Scientist: The target is a DUF86 domain-containing protein from Saprospirales: MKEKPPDKARLQHIRDAIEEVESYVEGIDLAFFEKDSKTRFASIKQLEIVGEAVYHLTNELKEKYPEVEWKAIAGLRHILVHDYYEIQNDILWRIIQVHVPVFKGQILRVILEIED

The starting minibinder is: DKMMKRLLERLVSTLQKSKPSVKSKEEVDKLIDAIRKNFNNVDKISSLDAIIDRIQKLIKSLKKEEIEPAKSLIAFVWLQLQGVIGEREDLAQ

Computed backbone of the complex, before any changes:
Amino acid sequence: MKEKPPDKARLQHIRDAIEEVESYVEGIDLAFFEKDSKTRFASIKQLEIVGEAVYHLTNELKEKYPEVEWKAIAGLRHILVHDYYEIQNDILWRIIQVHVPVFKGQILRVILEIED
Amino acid sequence: DKMMKRLLERLVSTLQKSKPSVKSKEEVDKLIDAIRKNFNNVDKISSLDAIIDRIQKLIKSLKKEEIEPAKSLIAFVWLQLQGVIGEREDLAQ
Repeated sequence: MKEKPPDKARLQHIRDAIEEVESYVEGIDLAFFEKDSKTRFASIKQLEIVGEAVYHLTNELKEKYPEVEWKAIAGLRHILVHDYYEIQNDILWRIIQVHVPVFKGQILRVILEIED
Repeated sequence: DKMMKRLLERLVSTLQKSKPSVKSKEEVDKLIDAIRKNFNNVDKISSLDAIIDRIQKLIKSLKKEEIEPAKSLIAFVWLQLQGVIGEREDLAQ
């Protein structure tokens, strides 16, 4: 049985998974994202890793930083509700382009502050 | 629940300002109706599921350029609803 990592290690894993998504979509547009299932499913997997890791962070941490969108970030774990639907690719793209940067900034701030 | 209600109010307001196609207008109106019908029951998983169901149907009906200002909020509301439902389902087990 694996030991649970501390919150700081989980936050660093979240940052790393977000950076993986950023690397996957760097330099592409929505049209390519919609056509290239490899990029889409790789992105979805990393986002689900992010959501799952956030879900497992302690309530103590989440209560200390109520400005972080913890519930929305945890919602990422449910992206593959029905595996795929082409019409959801536009929404997935928007999550990656608009919301993930906001989530990243929130997570990075928490990482910096827990070193204190 | 206050935060969820405020978020849903913002979504309704944003949708009302949108100008969807005739086909998408029907799904926009149905989503607004579902939000209003379930507004005082956001503590219930079934009420949140009803709203998610309409969000997904609206997304399915949209053309790529339709209601662009609302799409970011729709995506965020969808994530928030999924996160809240997942938390409540775990507590019910």

Colleague: All structures and effects on binding here are computed predictions, with nothing measured.

Scientist: What does Leu79Lys + Gln80Leu + Gln82Leu do in the binder's fourth helix?

Colleague: Leu79 nestles against target Ala72, Leu76, Ile95 and Phe103, Gln80 hydrogen-bonds to the Ala72 backbone, and Gln82 touches target Gly75 and His78. The trial ranks far lower than the start, with no reliable pose. Burying a charge among hydrophobic residues may be responsible, though the changes aren't separated.

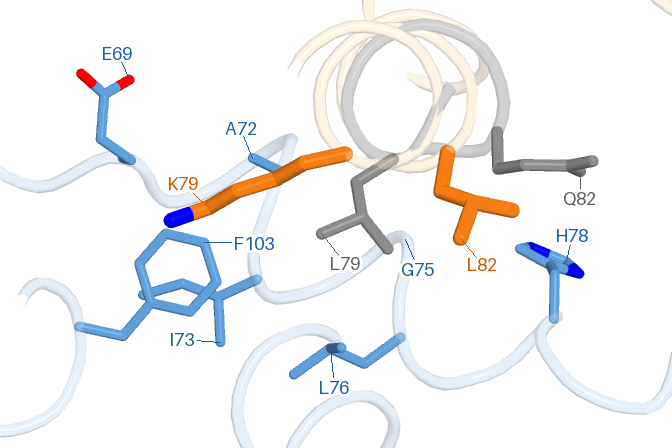
Leu79Lys and Gln82Leu overlaid on the earlier pose near target Leu76 and His78, with old side chains gray, new ones orange and target residues blue. Each close-up shows one of several predicted models, with close polar atoms joined by dashes; a bond that most other predictions lack is treated as absent in the text.

Scientist: And Gln80Lys alone?

Colleague: Replacing the glutamine that bonds to target Ala72 ranks far lower. The binder cannot be placed with confidence, so no contacts explain why.

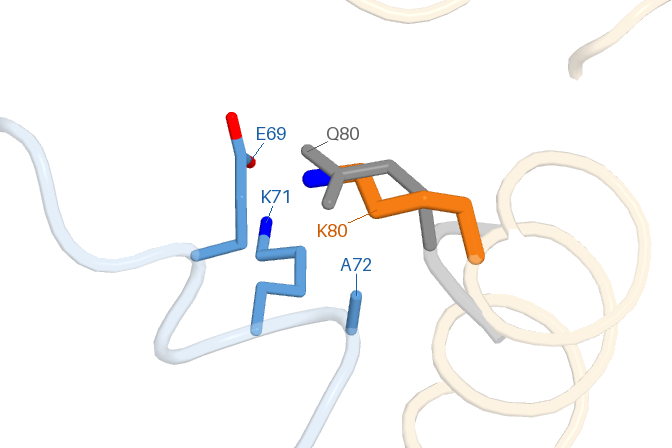
Gln80Lys near target Glu69, Lys71 and Ala72.

Scientist: What about Lys23Glu + Ser72Asp + Gln82Met?

Colleague: Binder Lys23, in a loop, has no steady partner. Ser72 touches target Arg94 and makes a backbone hydrogen bond with His99, while Gln82 meets target Gly75 and His78. The ranking is about the same, so the start stays. Asp72 keeps that bond, pairs with Arg94 and touches target Val98, while Met82 retains only His78. Gains and losses may cancel.

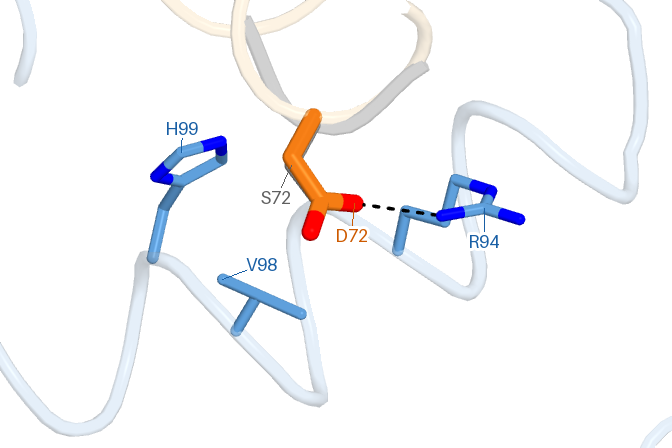
Ser72Asp beside target Arg94, Val98 and His99.

Scientist: How does Ile85Lys fare?

Colleague: Ile85, on the binder's fourth helix, has no steady target contact. The change ranks higher and gives the best design so far. Lys85 finds no partner either, and binder Ile59 trades target Ile87 for Gln88, which hardly explains the gain.

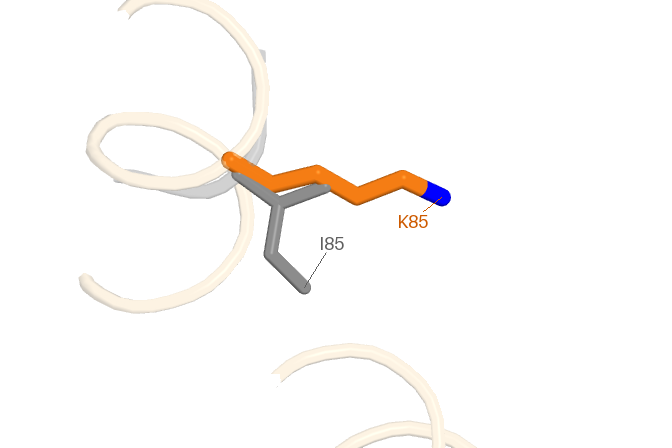
Ile85Lys, with no target residue close enough to draw.

Scientist: With Lys85 carried forward, what does Phe76Glu do?

Colleague: The binder's ring lies against target Glu69, Ala72, His99 and Phe103. This ranks far lower than the best design so far. Glu76 packs only against His99 and sits near Glu69, so lost hydrophobic packing and repulsion between acids probably both hurt.

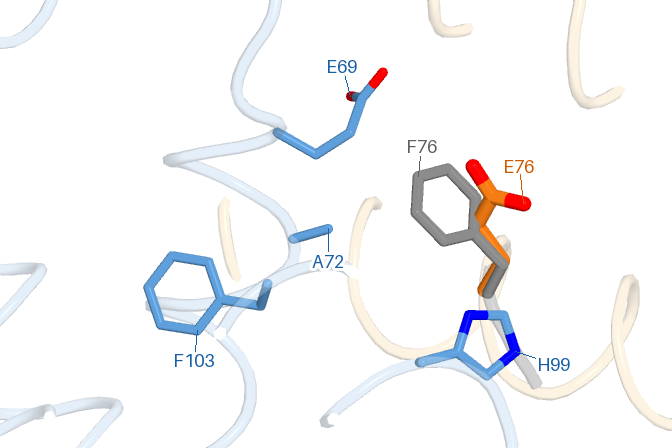
Phe76Glu among target Glu69, Ala72, His99 and Phe103.

Scientist: And next door, Ala75Ile?

Colleague: Binder Ala75 touches target Ile95. The variant ranks lower. Isoleucine also reaches target Ile91, Arg94 and His99, but binder Ser72 loses its hydrogen bond and other packing slips. The extra bulk may push its neighbours out of place.

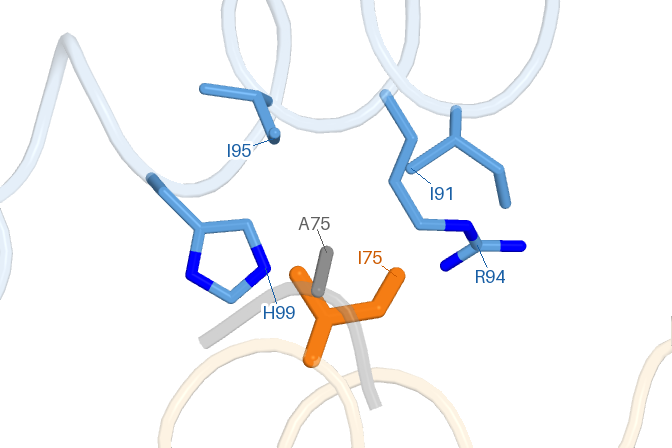
Ala75Ile with target Ile91, Arg94, Ile95 and His99.

Scientist: What of Gln56Glu + Glu68Asp + Ala75Val?

Colleague: Gln56, on the binder's third helix, grazes target His82, Glu68 forms a salt bridge with target Arg94, and Ala75 meets target Ile95. The combination ranks lower. Val75 adds target Ile91 and Arg94, but Glu56 has no partner and the shorter Asp68 scarcely reaches Arg94. Either crowding or the lost bridge could matter.

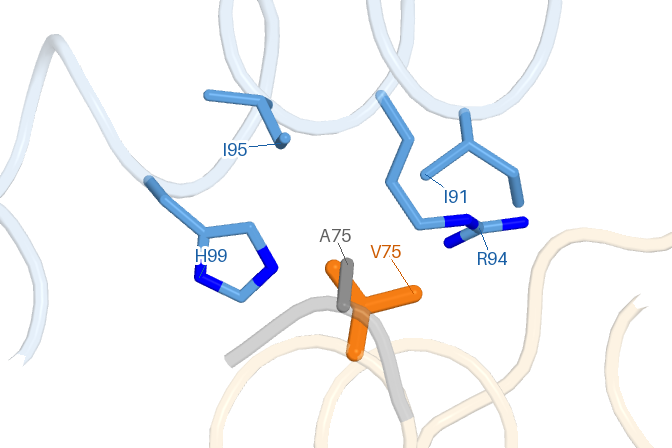
Ala75Val facing target Ile91, Arg94 and Ile95.

Scientist: What happens with Ile59His + Lys64His + Ser72Arg?

Colleague: Binder Ile59 rests on target Gln88 and Ile91, Lys64 pairs with target Glu34, and Ser72 bonds to target His99. This trial ranks far lower and yields no dependable pose. Arg72 might repel target Arg94, but no single change can be blamed.

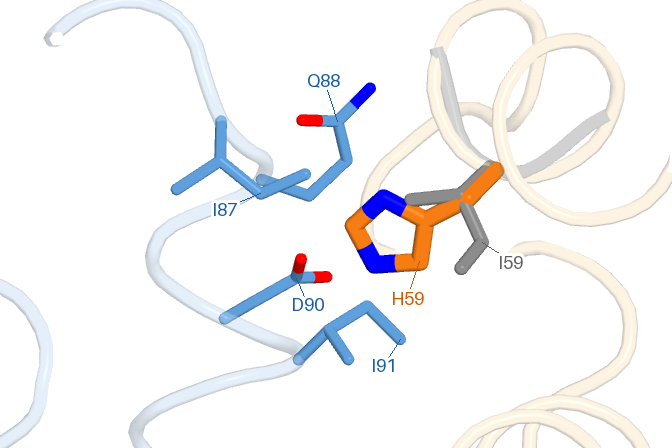
Ile59His overlaid on the earlier pose near target Gln88 and Ile91.

Scientist: And Glu68Arg + Ala75Leu + Phe76Ser?

Colleague: These binder residues respectively meet target Arg94, Ile95 and the patch around Phe103. The design ranks far lower, and its pose shifts. Arg68 has no partner, Leu75 touches target Val98, and Ser76 hydrogen-bonds to target Glu69. That seems poor compensation for the lost ring and salt bridges.

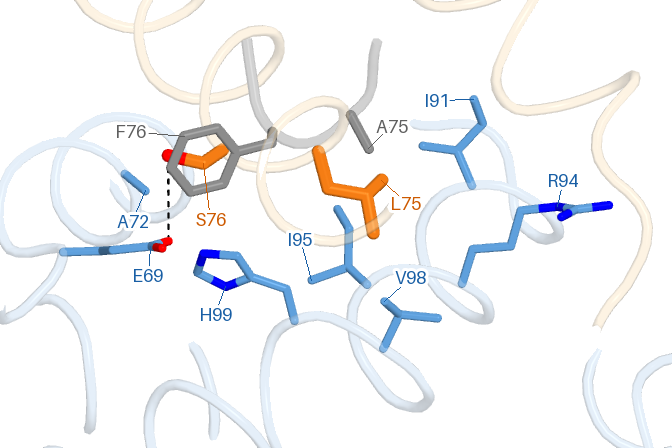
Phe76Ser and Ala75Leu near target Glu69, Ile95 and Val98.

Scientist: What does Ala34Val do?

Colleague: Ala34 sits on the binder's second helix without steady target contact. The ranking is essentially unchanged, probably because valine makes none either, and the change isn't kept.

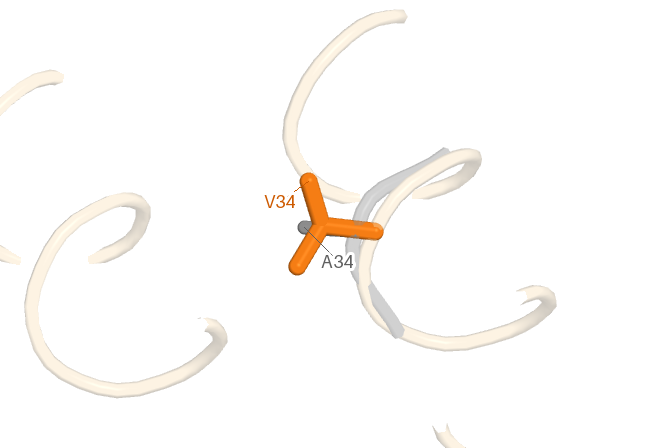
Ala34Val, with no target residue within drawing range.

Scientist: How about Lys71Ile in the binder?

Colleague: That lysine forms a salt bridge with target Asp90 and lies against Ile91 and the similarly charged Arg94. Isoleucine ranks far lower, leaving the placement uncertain. The bridge may be worth more than any relief from repulsion.

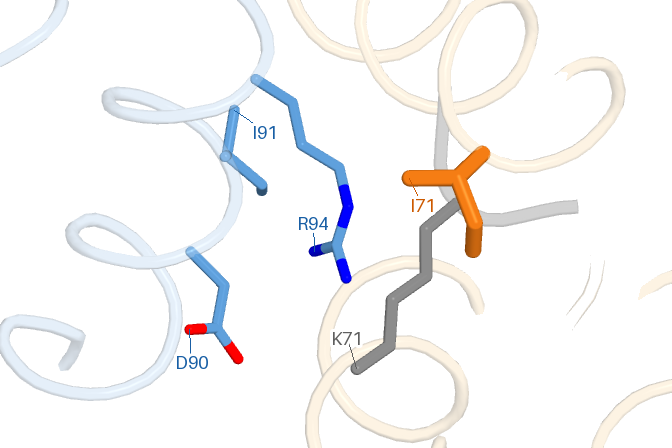
Binder Lys71Ile beside target Asp90, Ile91 and Arg94.

Scientist: And Lys60Leu?

Colleague: Lys60, on the binder's third helix, pairs with target Glu86. The trial ranks about level and isn't adopted. Leucine leans on target Tyr85 instead, perhaps an even exchange.

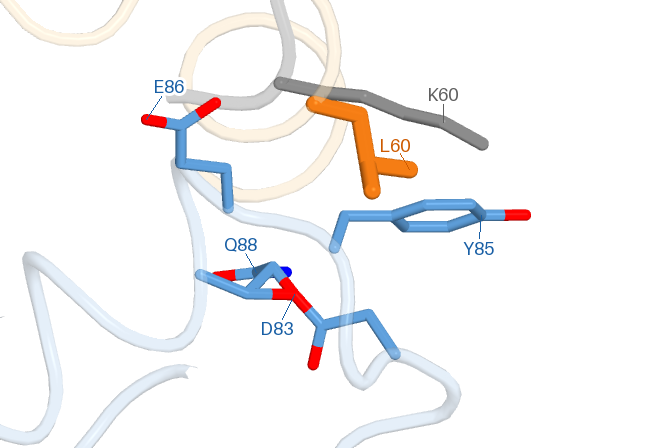
Lys60Leu near target Tyr85 and Glu86.

Scientist: What comes of Glu87Ile?

Colleague: Binder Glu87 makes a salt bridge with the target's Lys71. The change ranks far lower. Isoleucine still touches that lysine, suggesting that the charge pairing matters more than contact alone.

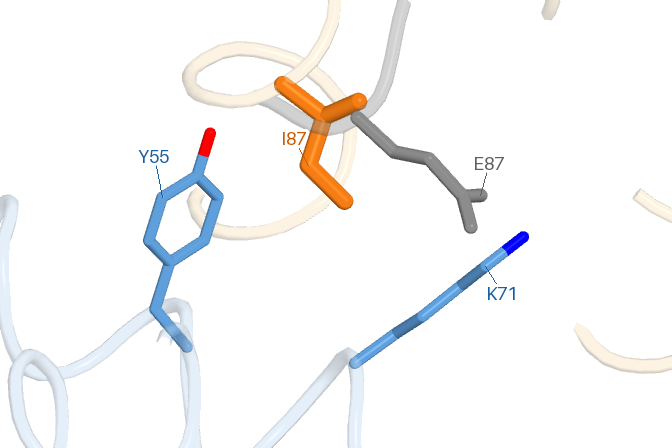
Glu87Ile with target Tyr55 and Lys71.

Scientist: What about Lys60Ser?

Colleague: This again replaces the partner of target Glu86. It ranks about the same, and lysine stays. Serine only brushes target Gln88, so both substitutions together suggest that this bridge contributes little.

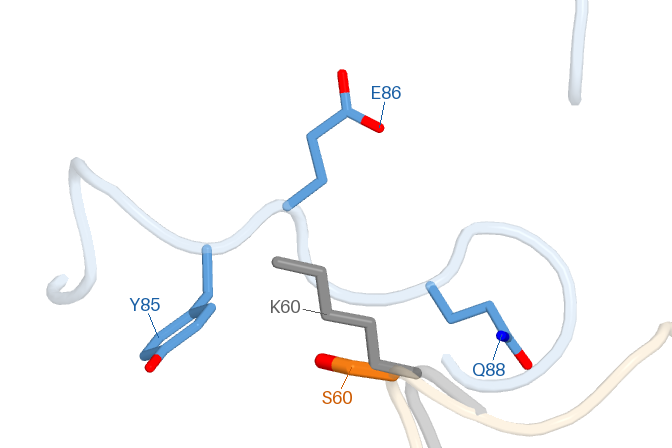
Lys60Ser near target Tyr85, Glu86 and Gln88.

Scientist: And Arg54Glu + Lys64Gly + Gln80Phe?

Colleague: Binder Arg54 has no steady partner, Lys64 pairs with target Glu34, and Gln80 bonds to target Ala72. The ranking holds roughly steady, and nothing is kept. Both polar links vanish, while Phe80 settles against target Lys71. Those links may be dispensable, or new packing may offset their loss.

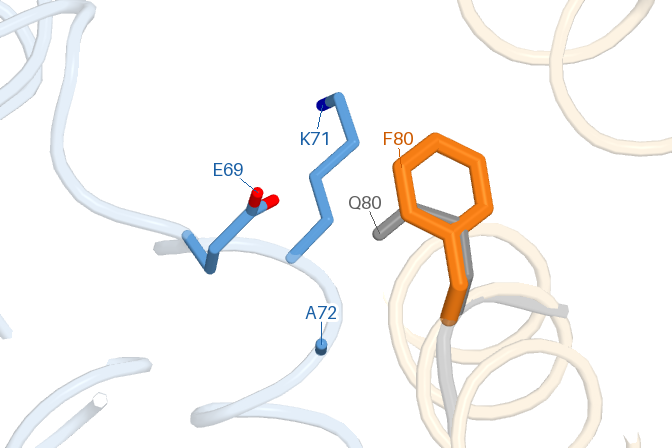
Gln80Phe beside target Glu69, Lys71 and Ala72.

Scientist: How does Ile59Lys + Leu79Lys + Gly86Gln do?

Colleague: Binder Ile59 touches target Gln88 and Ile91, Leu79 fills the hydrophobic patch around target Leu76, and Gly86 skims target Tyr55 and His78. It ranks far lower, without a trustworthy pose. Charge at position 79 is again a suspect, though not isolated.

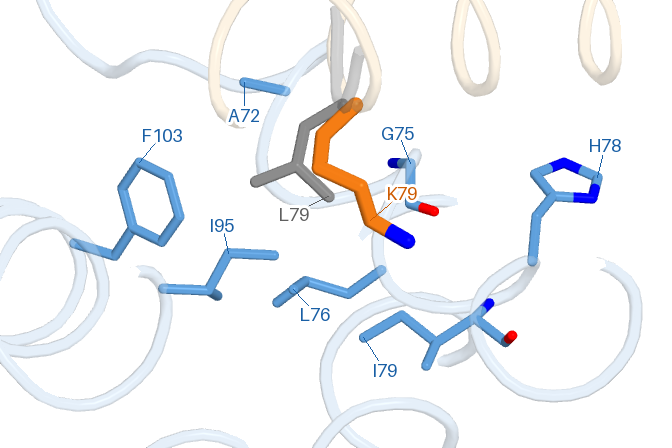
Leu79Lys overlaid on the earlier pose near target Leu76, Ile95 and Phe103.

Scientist: And Ile59Leu + Phe76Trp + Leu79Glu?

Colleague: Ile59 has those same partners, while binder Phe76 and Leu79 share target Ala72 and Phe103. This set also ranks far lower, with no clear placement. Burying an acid is probably costly, and the larger ring might not fit.

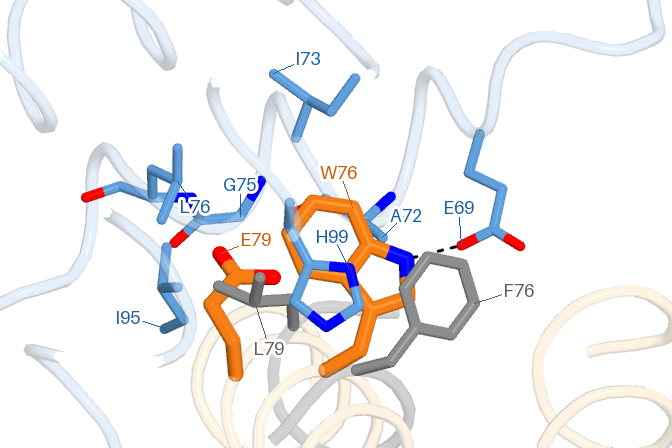
Leu79Glu and Phe76Trp near target Ala72, Leu76 and His99.

Scientist: What about Glu68Asp + Gln80Leu + Glu87His?

Colleague: The binder's two glutamates pair with target Arg94 and Lys71, and Gln80 bonds to target Ala72. The result ranks far lower, and its pose is unreliable. Losing Glu87's charge could contribute, as Glu87Ile suggests.

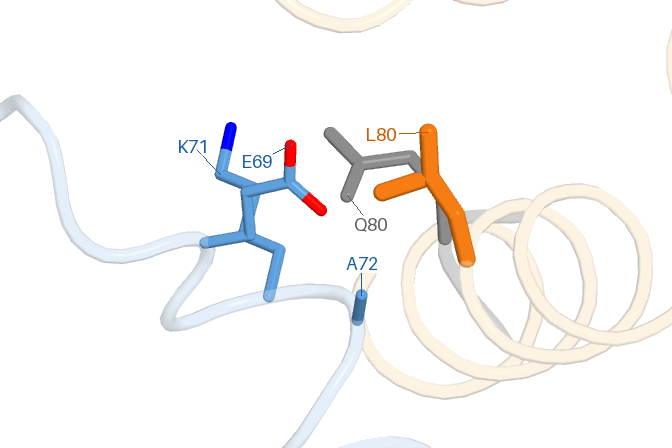
Gln80Leu with target Glu69, Lys71 and Ala72.

Scientist: And Ala34Val + Ile67Thr + Gln80Lys?

Colleague: Binder Ala34 and the loop residue Ile67 lack steady target contacts, while Gln80 bonds to target Ala72. This ranks far higher, and all three changes are kept. Val34 and Thr67 have no steady partners, but Lys80 forms a salt bridge with target Glu69. The pose shifts: binder Met3 now meets target Lys62, Trp70 and Lys71, while binder Ile59 and Lys64 lose their partners.

Alone, Gln80Lys ranks far lower in the starting design and Ala34Val makes little difference. The gain therefore seems to depend on context, perhaps with Thr67 or Lys85 allowing the new pose.

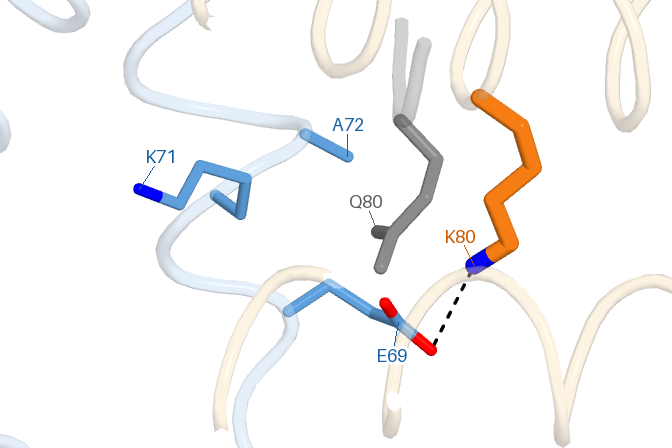
Gln80Lys beside target Glu69, Lys71 and Ala72.

Scientist: Which design is best overall?

Colleague: The one carrying Ala34Val + Ile67Thr + Gln80Lys + Ile85Lys, which ranks far higher than the start and has a confidently predicted interface: DKMMKRLLERLVSTLQKSKPSVKSKEEVDKLIDVIRKNFNNVDKISSLDAIIDRIQKLIKSLKKEETEPAKSLIAFVWLKLQGVKGEREDLAQ

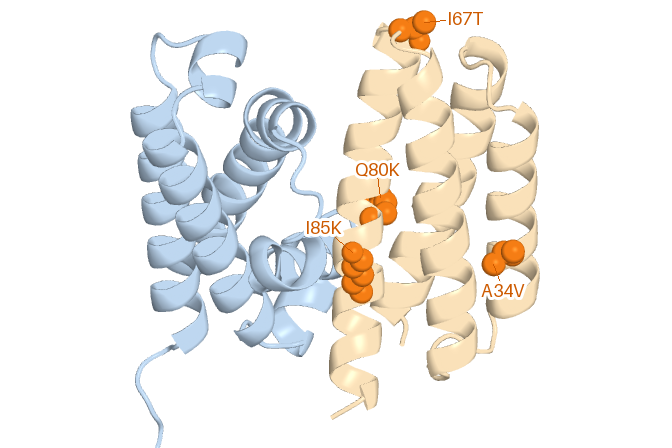
The whole final complex, with the target pale blue, the binder pale orange and side chains that differ from the start as orange spheres.

Scientist: So what does this target want from a binder?

Colleague: The predictions favor a hydrophobic face on the binder's fourth helix, with Phe76 against target His99, and Trp78 and Leu79 against target Leu76 and Ile95. Position 75 appears best left as small as alanine. In the final pose the first helix adds packing, with binder Met3, Met4 and Leu7 around target Lys71.

Around that core, they favor complementary charges. Binder Glu68, Glu87 and Asp90 meet target Arg94, Lys71 and Arg77 respectively. Binder Arg10 and Lys80 pair with target Glu69, and Lys85 now reaches target Asp83, although Lys80 is favored only in the final combination.

Binder position 60 looks tolerant in the earlier pose. Judging from that pose, the things to avoid are an acid at 76, hydrophobic replacements for binder Lys71 or Glu87, extra bulk at 75, and probably any charge at 79.